Side-chain preferences of a nanobody designed against PqqD

The nanobody studied here covers a surface made of β-strands, their adjoining loops and a neighbouring helical patch. This surface belongs to the pyrroloquinoline quinone biosynthesis protein PqqD, from the bacterial candidate phyla.

Target sequence: MQLNILNKKPKRLWEWREYKKGSLIENGIVLNKTATFIWKLCDGKRSVNQIIREVLKKYNTSEERVKGDVLDWIETLLKEKTIELN

Starting nanobody sequence: EVQLQASGGGLVQAGGSLRLSCAASGSIEDIFEMAWYRQSPGKERELVAKSLFGEISYADSVKGRFTISNDAAKNTVDLQMNSLKPEDTAVYYCNAYVVIKEDGLLREHEVWGQGTQVTVSS

Structure prediction before any mutation:
Amino acid sequence: MQLNILNKKPKRLWEWREYKKGSLIENGIVLNKTATFIWKLCDGKRSVNQIIREVLKKYNTSEERVKGDVLDWIETLLKEKTIELN
Amino acid sequence: EVQLQASGGGLVQAGGSLRLSCAASGSIEDIFEMAWYRQSPGKERELVAKSLFGEISYADSVKGRFTISNDAAKNTVDLQMNSLKPEDTAVYYCNAYVVIKEDGLLREHEVWGQGTQVTVSS
């Protein structure tokens, strides 16, 4: 767990489209529905911690599970150069 | 790897019909687009028909004569070609944008099949 990342504000770097099962980012990455929800919140204005709280509001599951999933997706999106952190 | 196999071409008299079939094989998570293109001698490859996220479209030159249909369970797309004209003579290629899981991540890939010759005689 990287505590520094929780205060960073991820921002989408690519155009994208939504469809019934999730989304397609223009660099070819395909996101499921949960990842799409996280991706839509990566607006450069919300911190990762704020994103975690939004996901907690939407899904009836544990805070630990949500935090882990959000951090995993943020790391993946960073590795694939689809977002930047500020 | 994902491969596309096109079949059903041949020689037919003007006014006749042919049915082309294209099957995608491999470990495919989803298919966003399947399409038929054709290329006549001395011309550039052109789109004939496509299914994109379930929305079907046709080139103007074939509208009303050709019908695309797909079977998501078999990962196939067929092109029923009716009222064929000599101008329809071409090599027909199928094309798909498929979703593959690579290193735990879903990615879209474009794939092309080998062509199948359609010849329409006068």
């Amino acid at each position: 767990m990287q505590l520094n990342i929780l205060n960073k504000k991820p921002k989408r770097l690519w155009e994208w489209r939504e469809y019934k099962k999730g989304s397609l980012i223009e660099n070819g990455i395909v996101l499921n529905k949960t990842a799409t929800f996280i991706w839509k919140l990566c607006d450069g204005k919300r911190s990762v911690n704020q994103i975690i709280r939004e996901v907690l509001k939407k899904y009836n599951t544990s805070e630990e599970r949500v935090k882990g999933d959000v951090l995993d997706w943020i790391e993946t999106l960073l590795k694939e150069k689809t977002i930047e952190l500020n | 790897e994902v491969q596309l196999q096109a079949s059903g071409g041949g020689l037919v008299q003007a006014g006749g019909s042919l049915r082309l079939s294209c099957a995608a094989s491999g470990s495919i998570e989803d298919i966003f687009e399947m399409a038929w293109y054709r290329q006549s001698p001395g011309k550039e490859r052109e789109l004939v028909a496509k299914s994109l996220f379930g929305e079907i479209s046709y080139a103007d030159s074939v509208k009303g004569r050709f019908t695309i249909s797909n079977d998501a369970a078999k990962n196939t797309v067929d092109l029923q070609m009716n009222s064929l004209k000599p101008e329809d003579t071409a090599v027909y290629y199928c094309n798909a944008y498929v979703v593959i899981k690579e290193d735990g991540l879903l990615r879209e890939h474009e794939v092309w099949g080998q062509g199948t010759q359609v010849t329409v005689s006068s």

Residues are numbered sequentially along each chain, without an antibody numbering scheme. All structures and changes in binding described here are computational predictions, not experimental observations.

In the starting design, all three complementarity-determining regions (CDRs) meet the target. In CDR1, Asp30 forms a salt bridge with target Lys21, and Phe32 rests on target Tyr19, Leu24 and Val30. In CDR2, Phe53 lies against target Arg17 and Tyr19. In CDR3, Val99 and Leu106 touch target Val30, Leu105 meets target Ile29 and Glu80, and Arg107 lies on Ile29 while pairing with Glu80. Binder Glu108 sits against target Leu24 and Gly28, and the backbones of Leu106 and Glu108 hydrogen-bond to those of target Val30 and Gly28, respectively. Each variant adds one mutation to the running best, initially this design, and is compared with it.

1. Mutating arginine 107 to glutamine in CDR3 gives a variant that ranks far worse. Arginine lays its long side chain on target Ile29 and forms a salt bridge with Glu80. Glutamine is polar but neutral, so the lost charge pair is a likely cause, although the variant has no reliable pose in which to check this.

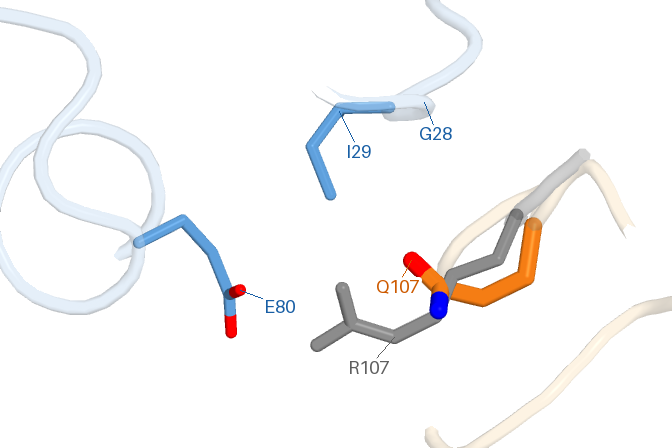
Arginine 107 (gray) to glutamine (orange), laid onto the earlier design's pose, with target Gly28, Ile29 and Glu80 in blue. The close-ups each come from a single predicted structure, whose polar contacts are dashed; the description keeps to bonds found in a majority of the models.

2. With leucine 105 to tyrosine, also in CDR3, predicted binding is much weaker. Leucine fits against target Ile29 on a strand and Glu80 on a helix. A longer, rigid aromatic side chain may not fit this junction, but the variant cannot be placed with confidence, and its contacts are unknown.

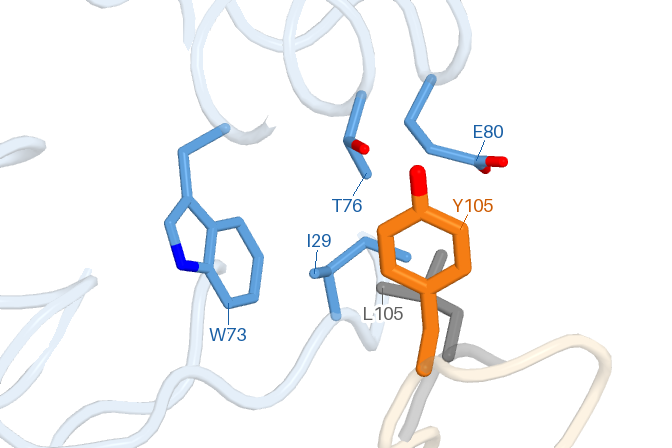
Leucine 105 to tyrosine, superimposed on the earlier pose, with target Ile29, Trp73, Thr76 and Glu80.

3. The CDR1 mutation of aspartate 30 to isoleucine is far inferior by the score. It replaces the salt-bridge partner of target Lys21 with a nonpolar, β-branched residue. No dependable complex emerges, so the penalty could reflect the missing charge or an effect of isoleucine on the loop's shape.

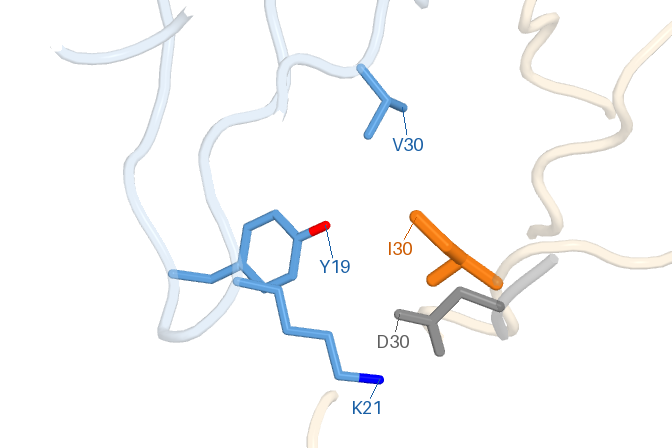
Aspartate 30 to isoleucine, laid onto the earlier pose, with target Tyr19, Lys21 and Val30.

4. Changing arginine 107 to tyrosine greatly weakens predicted binding, and the starting design remains the running best. A ring could in principle cover target Ile29, but it offers Glu80 no positive charge. As with glutamine, the pose is uncertain, and the result suggests that bulk cannot stand in for arginine.

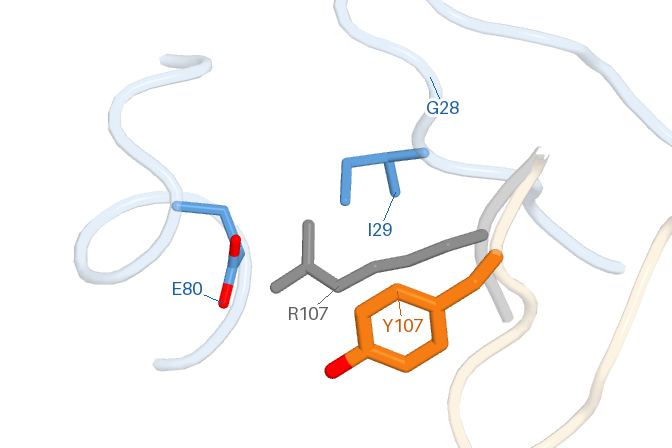
Arginine 107 to tyrosine, overlaid on the earlier pose, with target Gly28, Ile29 and Glu80.

5. Leucine 52 to tyrosine, in CDR2, ranks better and is carried forward in the running best. Both side chains only graze target Arg17, so the direct contacts do not explain the gain. The neighbouring binder residue Phe53 now also reaches target Leu24, which suggests that tyrosine may help by adjusting how the loop sits.

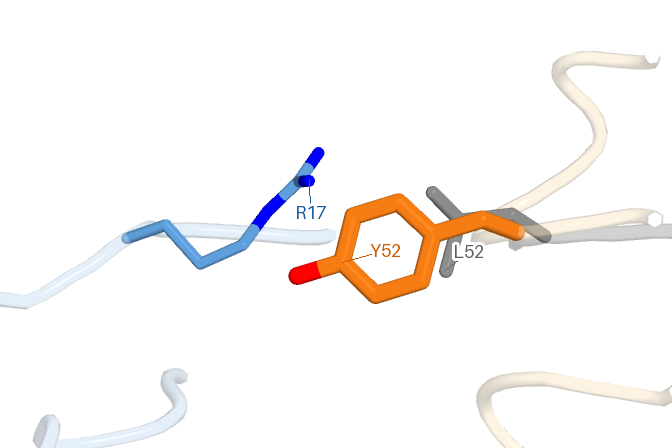
Leucine 52 to tyrosine, shown with target Arg17.

6. The CDR3 mutation of glutamate 108 to tryptophan is superior by the score, and the running best now carries both Tyr52 and Trp108. Glutamate touches target Leu24 and makes a backbone hydrogen bond with Gly28. Tryptophan keeps both interactions, spreads over target Glu26, Gly28 and Val30, and hydrogen-bonds to the backbone of Ile25. Its broad indole ring plausibly suits the nonpolar Leu24 and Val30 better than a carboxylate does. Elsewhere, binder Tyr52 settles against target Arg17 and hydrogen-bonds to it, while binder Phe32 loses its contact with Val30 and binder Arg107 its contact with Ile29.

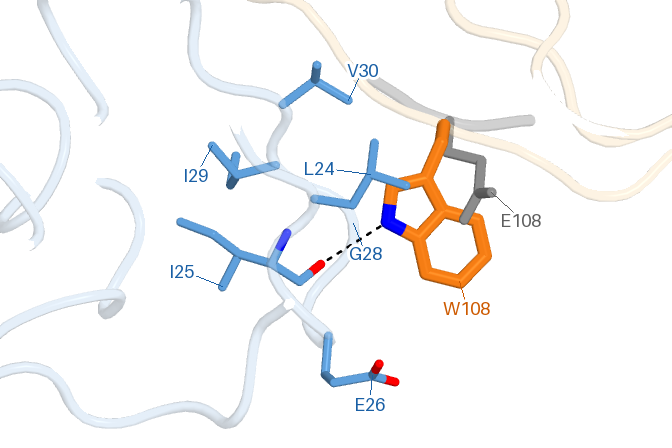
Glutamate 108 to tryptophan, with target Leu24, Ile25, Glu26, Gly28, Ile29 and Val30.

7. Shortening leucine 106 to alanine in CDR3 leaves predicted binding about the same, and the mutation is not kept. Like leucine, alanine touches target Val30 and forms a backbone hydrogen bond with it. The position seems to contribute mainly through its main chain, with little need for the outer carbons of leucine.

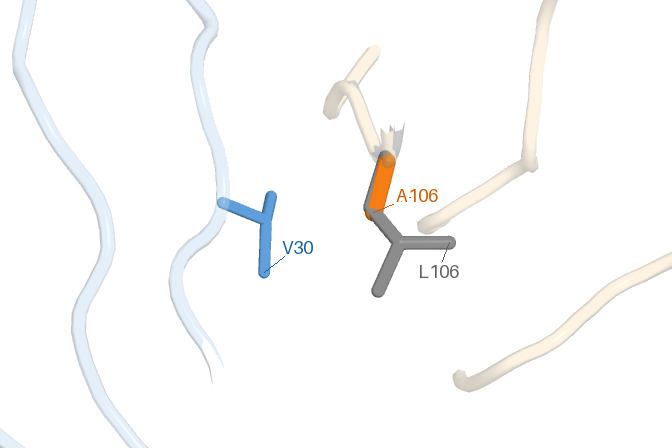
Leucine 106 to alanine, shown with target Val30.

8. Valine 99 to leucine, in CDR3, ranks far worse. Valine rests on target Val30, and leucine keeps that contact while adding one with Tyr19. The contacts alone do not account for the drop. The longer side chain may crowd its neighbours, or the loop may depend on the β-branching of valine.

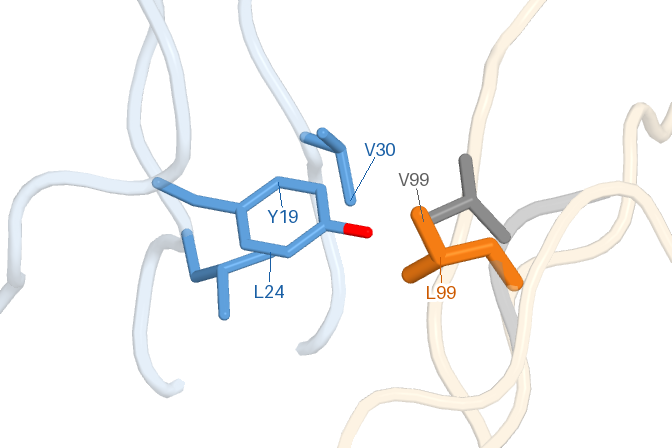
Valine 99 to leucine, with target Tyr19, Leu24 and Val30.

9. On mutation of arginine 107 to asparagine, predicted binding becomes much weaker. In the running best, the one clear interaction of this arginine is its salt bridge with target Glu80. A short, neutral amide has neither the reach nor the charge to reproduce it, which may be why no trustworthy pose is found.

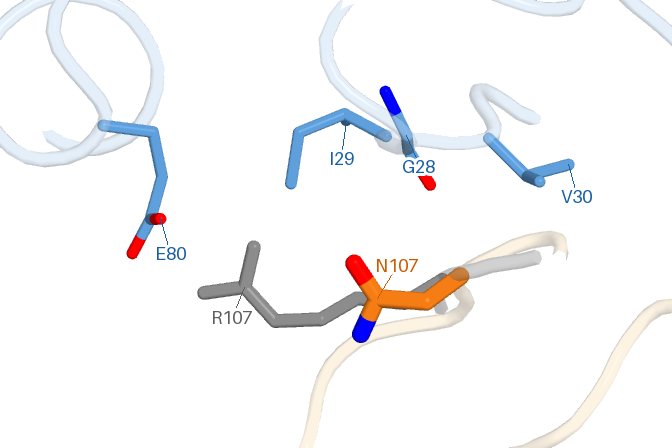
Arginine 107 to asparagine, with target Gly28, Ile29, Val30 and Glu80.

10. Arginine 107 to proline is far inferior by the score. The charge that pairs with target Glu80 is gone, and the placement of the nanobody becomes uncertain. Proline also restricts the main chain, so it may disturb the backbone hydrogen bonds made by binder residues 106 and 108 on either side.

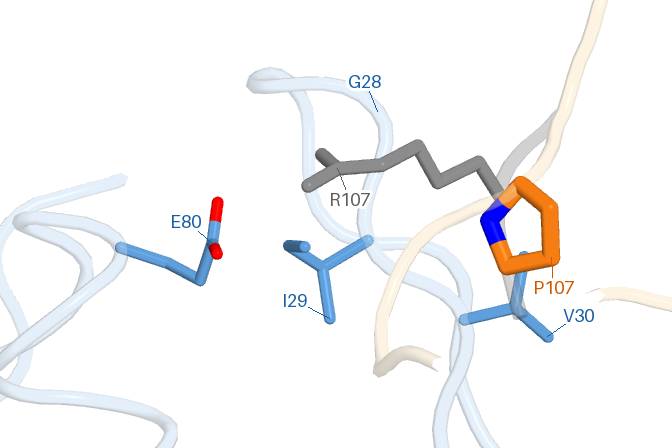
Arginine 107 to proline, laid onto the earlier pose, with target Gly28, Ile29, Val30 and Glu80.

11. The variant carrying aspartate 30 to tryptophan ranks about level with the running best, which stays unchanged. Aspartate lies against target Lys21 and pairs with its charge, whereas tryptophan contacts target Val30. Binder Tyr52 also loses its packing against Arg17. The new nonpolar contact may offset these losses, but in either case the Lys21 salt bridge appears dispensable in this background.

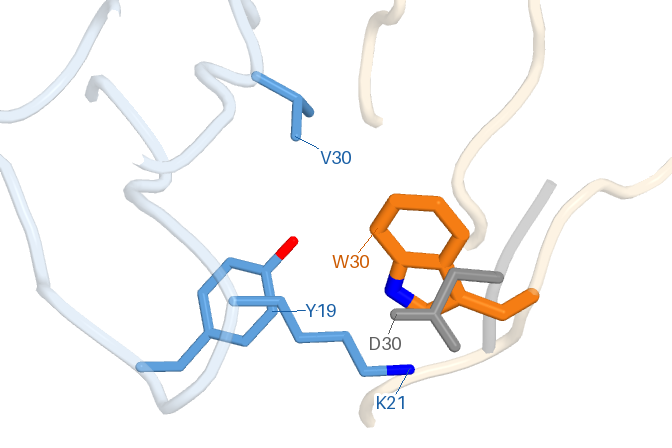
Aspartate 30 to tryptophan, with target Tyr19, Lys21 and Val30.

12. Reducing arginine 107 to glycine makes predicted binding far weaker. Nothing remains to pair with target Glu80, and no bound arrangement is predicted with confidence. Glycine may also loosen CDR3, although the lost charge is the feature it shares with the earlier replacements here.

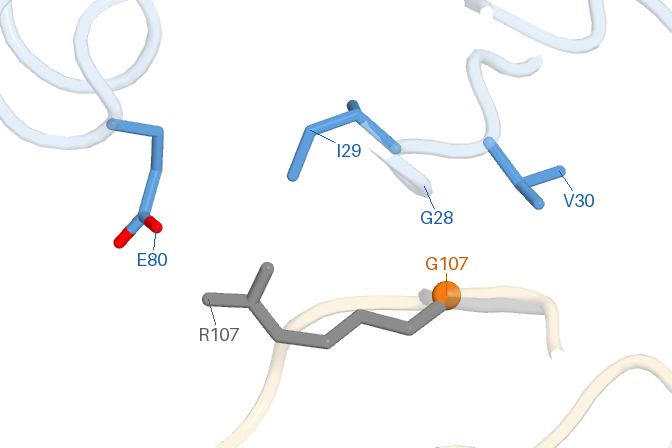
Arginine 107 to glycine, with target Gly28, Ile29, Val30 and Glu80.

13. With arginine 107 to threonine, the variant ranks worse. The salt bridge to target Glu80 gives way to faint contacts with Gly28, Ile29 and Val30. The penalty is smaller than for the preceding replacements, perhaps because β-branched threonine favours an extended backbone alongside the target strand.

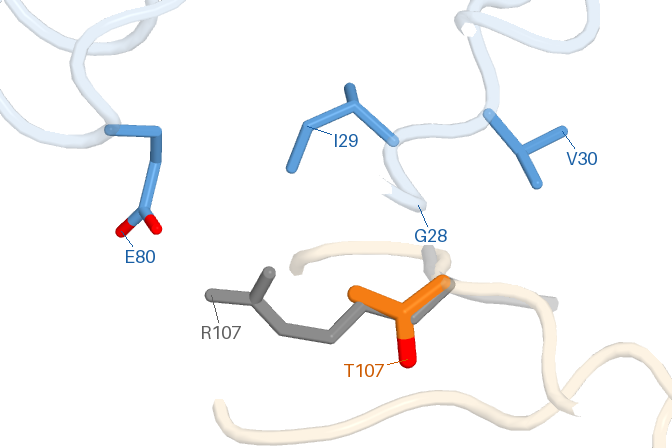
Arginine 107 to threonine, with target Gly28, Ile29, Val30 and Glu80.

14. Arginine 107 to serine proves far inferior by the score. Serine merely brushes target Gly28 and Val30 and leaves Glu80 without its binder partner. Since serine and threonine both carry a hydroxyl, the milder loss with threonine probably relates to its extra methyl group.

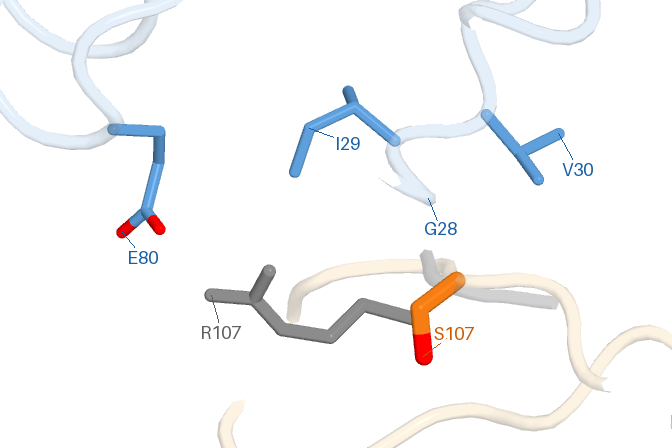
Arginine 107 to serine, with target Gly28, Ile29, Val30 and Glu80.

15. Mutating phenylalanine 53 to valine in CDR2 has little effect on predicted binding, and phenylalanine is retained. Its ring lies across target Arg17, Tyr19 and Leu24, whereas valine makes no consistent contact with the target. The contacts would suggest a loss and so do not explain the result; this packing may contribute less than its extent implies.

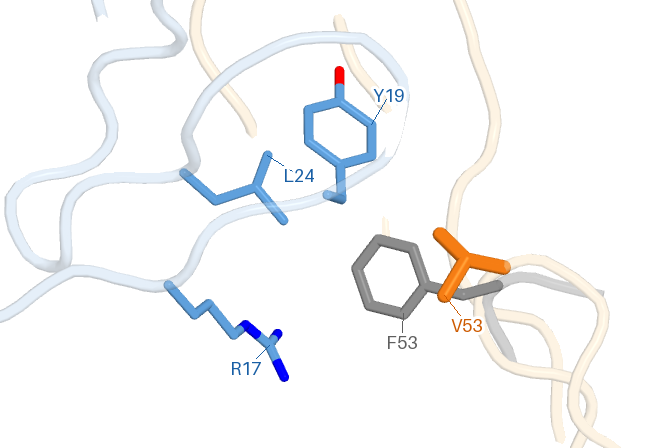
Phenylalanine 53 to valine, with target Arg17, Tyr19 and Leu24.

16. Aspartate 30 to glutamate is roughly equivalent by the score and is not adopted. Despite keeping the negative charge, the longer side chain loses the salt bridge and only skims target Tyr19 and Lys21. Together with the tryptophan result, this suggests that the earlier isoleucine penalty stems from isoleucine itself, or from the starting background, more than from the missing bridge alone.

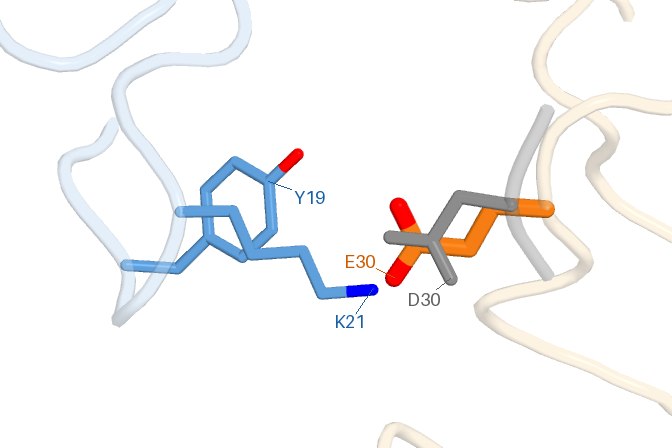
Aspartate 30 to glutamate, with target Tyr19 and Lys21.

17. For leucine 105 to threonine, predicted binding is weaker. In the running best, leucine nestles against target Ile29, Thr76 and Glu80, while the smaller, more polar threonine scarcely reaches them. Read alongside the tyrosine variant, this points to a site suited to a medium-sized aliphatic side chain.

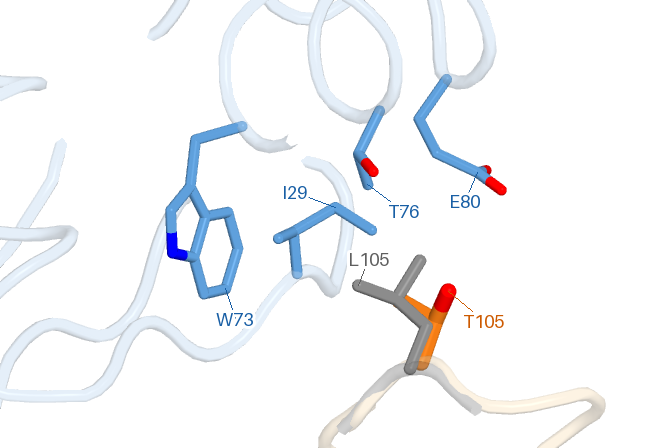
Leucine 105 to threonine, with target Ile29, Trp73, Thr76 and Glu80.

18. Tryptophan 108 to asparagine ranks far worse. Tryptophan covers target Leu24, Glu26, Gly28 and Val30 and hydrogen-bonds to the backbone of Ile25 and Gly28, whereas the variant yields no reliable pose. Asparagine can form hydrogen bonds but has little nonpolar surface, so the loss of the ring's packing is the likely cause.

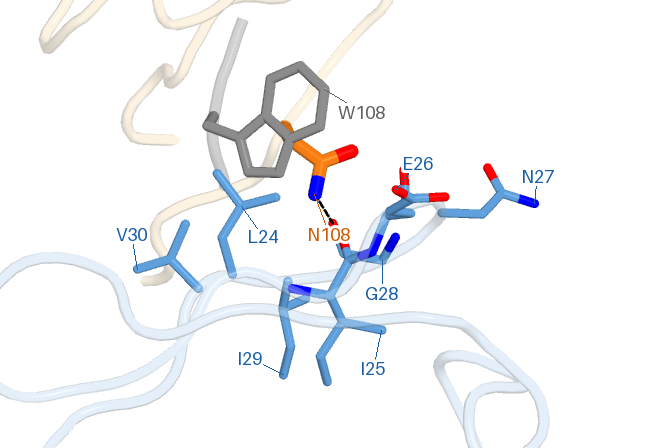
Tryptophan 108 to asparagine, with the target segment from Leu24 to Val30.

The best design overall is variant 6, which combines leucine 52 to tyrosine with glutamate 108 to tryptophan. It ranks far better than the starting design, and its interface is predicted with moderate confidence.

Final nanobody sequence: EVQLQASGGGLVQAGGSLRLSCAASGSIEDIFEMAWYRQSPGKERELVAKSYFGEISYADSVKGRFTISNDAAKNTVDLQMNSLKPEDTAVYYCNAYVVIKEDGLLRWHEVWGQGTQVTVSS

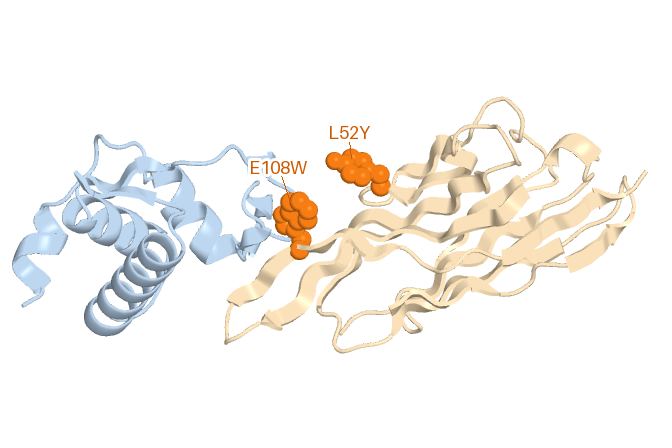
The whole final complex, with the target in pale blue, the binder in pale orange and the mutated side chains Tyr52 and Trp108 as orange spheres.

The predictions favour a binder whose CDR3 hydrogen-bonds to the target backbone at Gly28 and Val30 and supports this pairing with well-matched side chains. Binder position 107 calls for arginine opposite target Glu80: every neutral replacement tried ranks lower, though no other positively charged residue is tested. Position 108 does best with tryptophan spread over target Leu24 and Val30, position 105 with leucine between strand and helix, and position 99 with the compact valine. In CDR2, tyrosine is preferred to leucine at position 52, beside target Arg17.

Other binder positions look more permissive, since alanine at 106, valine at 53, and tryptophan or glutamate at 30 each leave predicted binding about the same. The changes to avoid, according to the predictions, are removing the charge at 107, placing a small polar residue at 105 or 108, enlarging 105 to tyrosine or 99 to leucine, and, at least in the starting background, putting isoleucine at 30.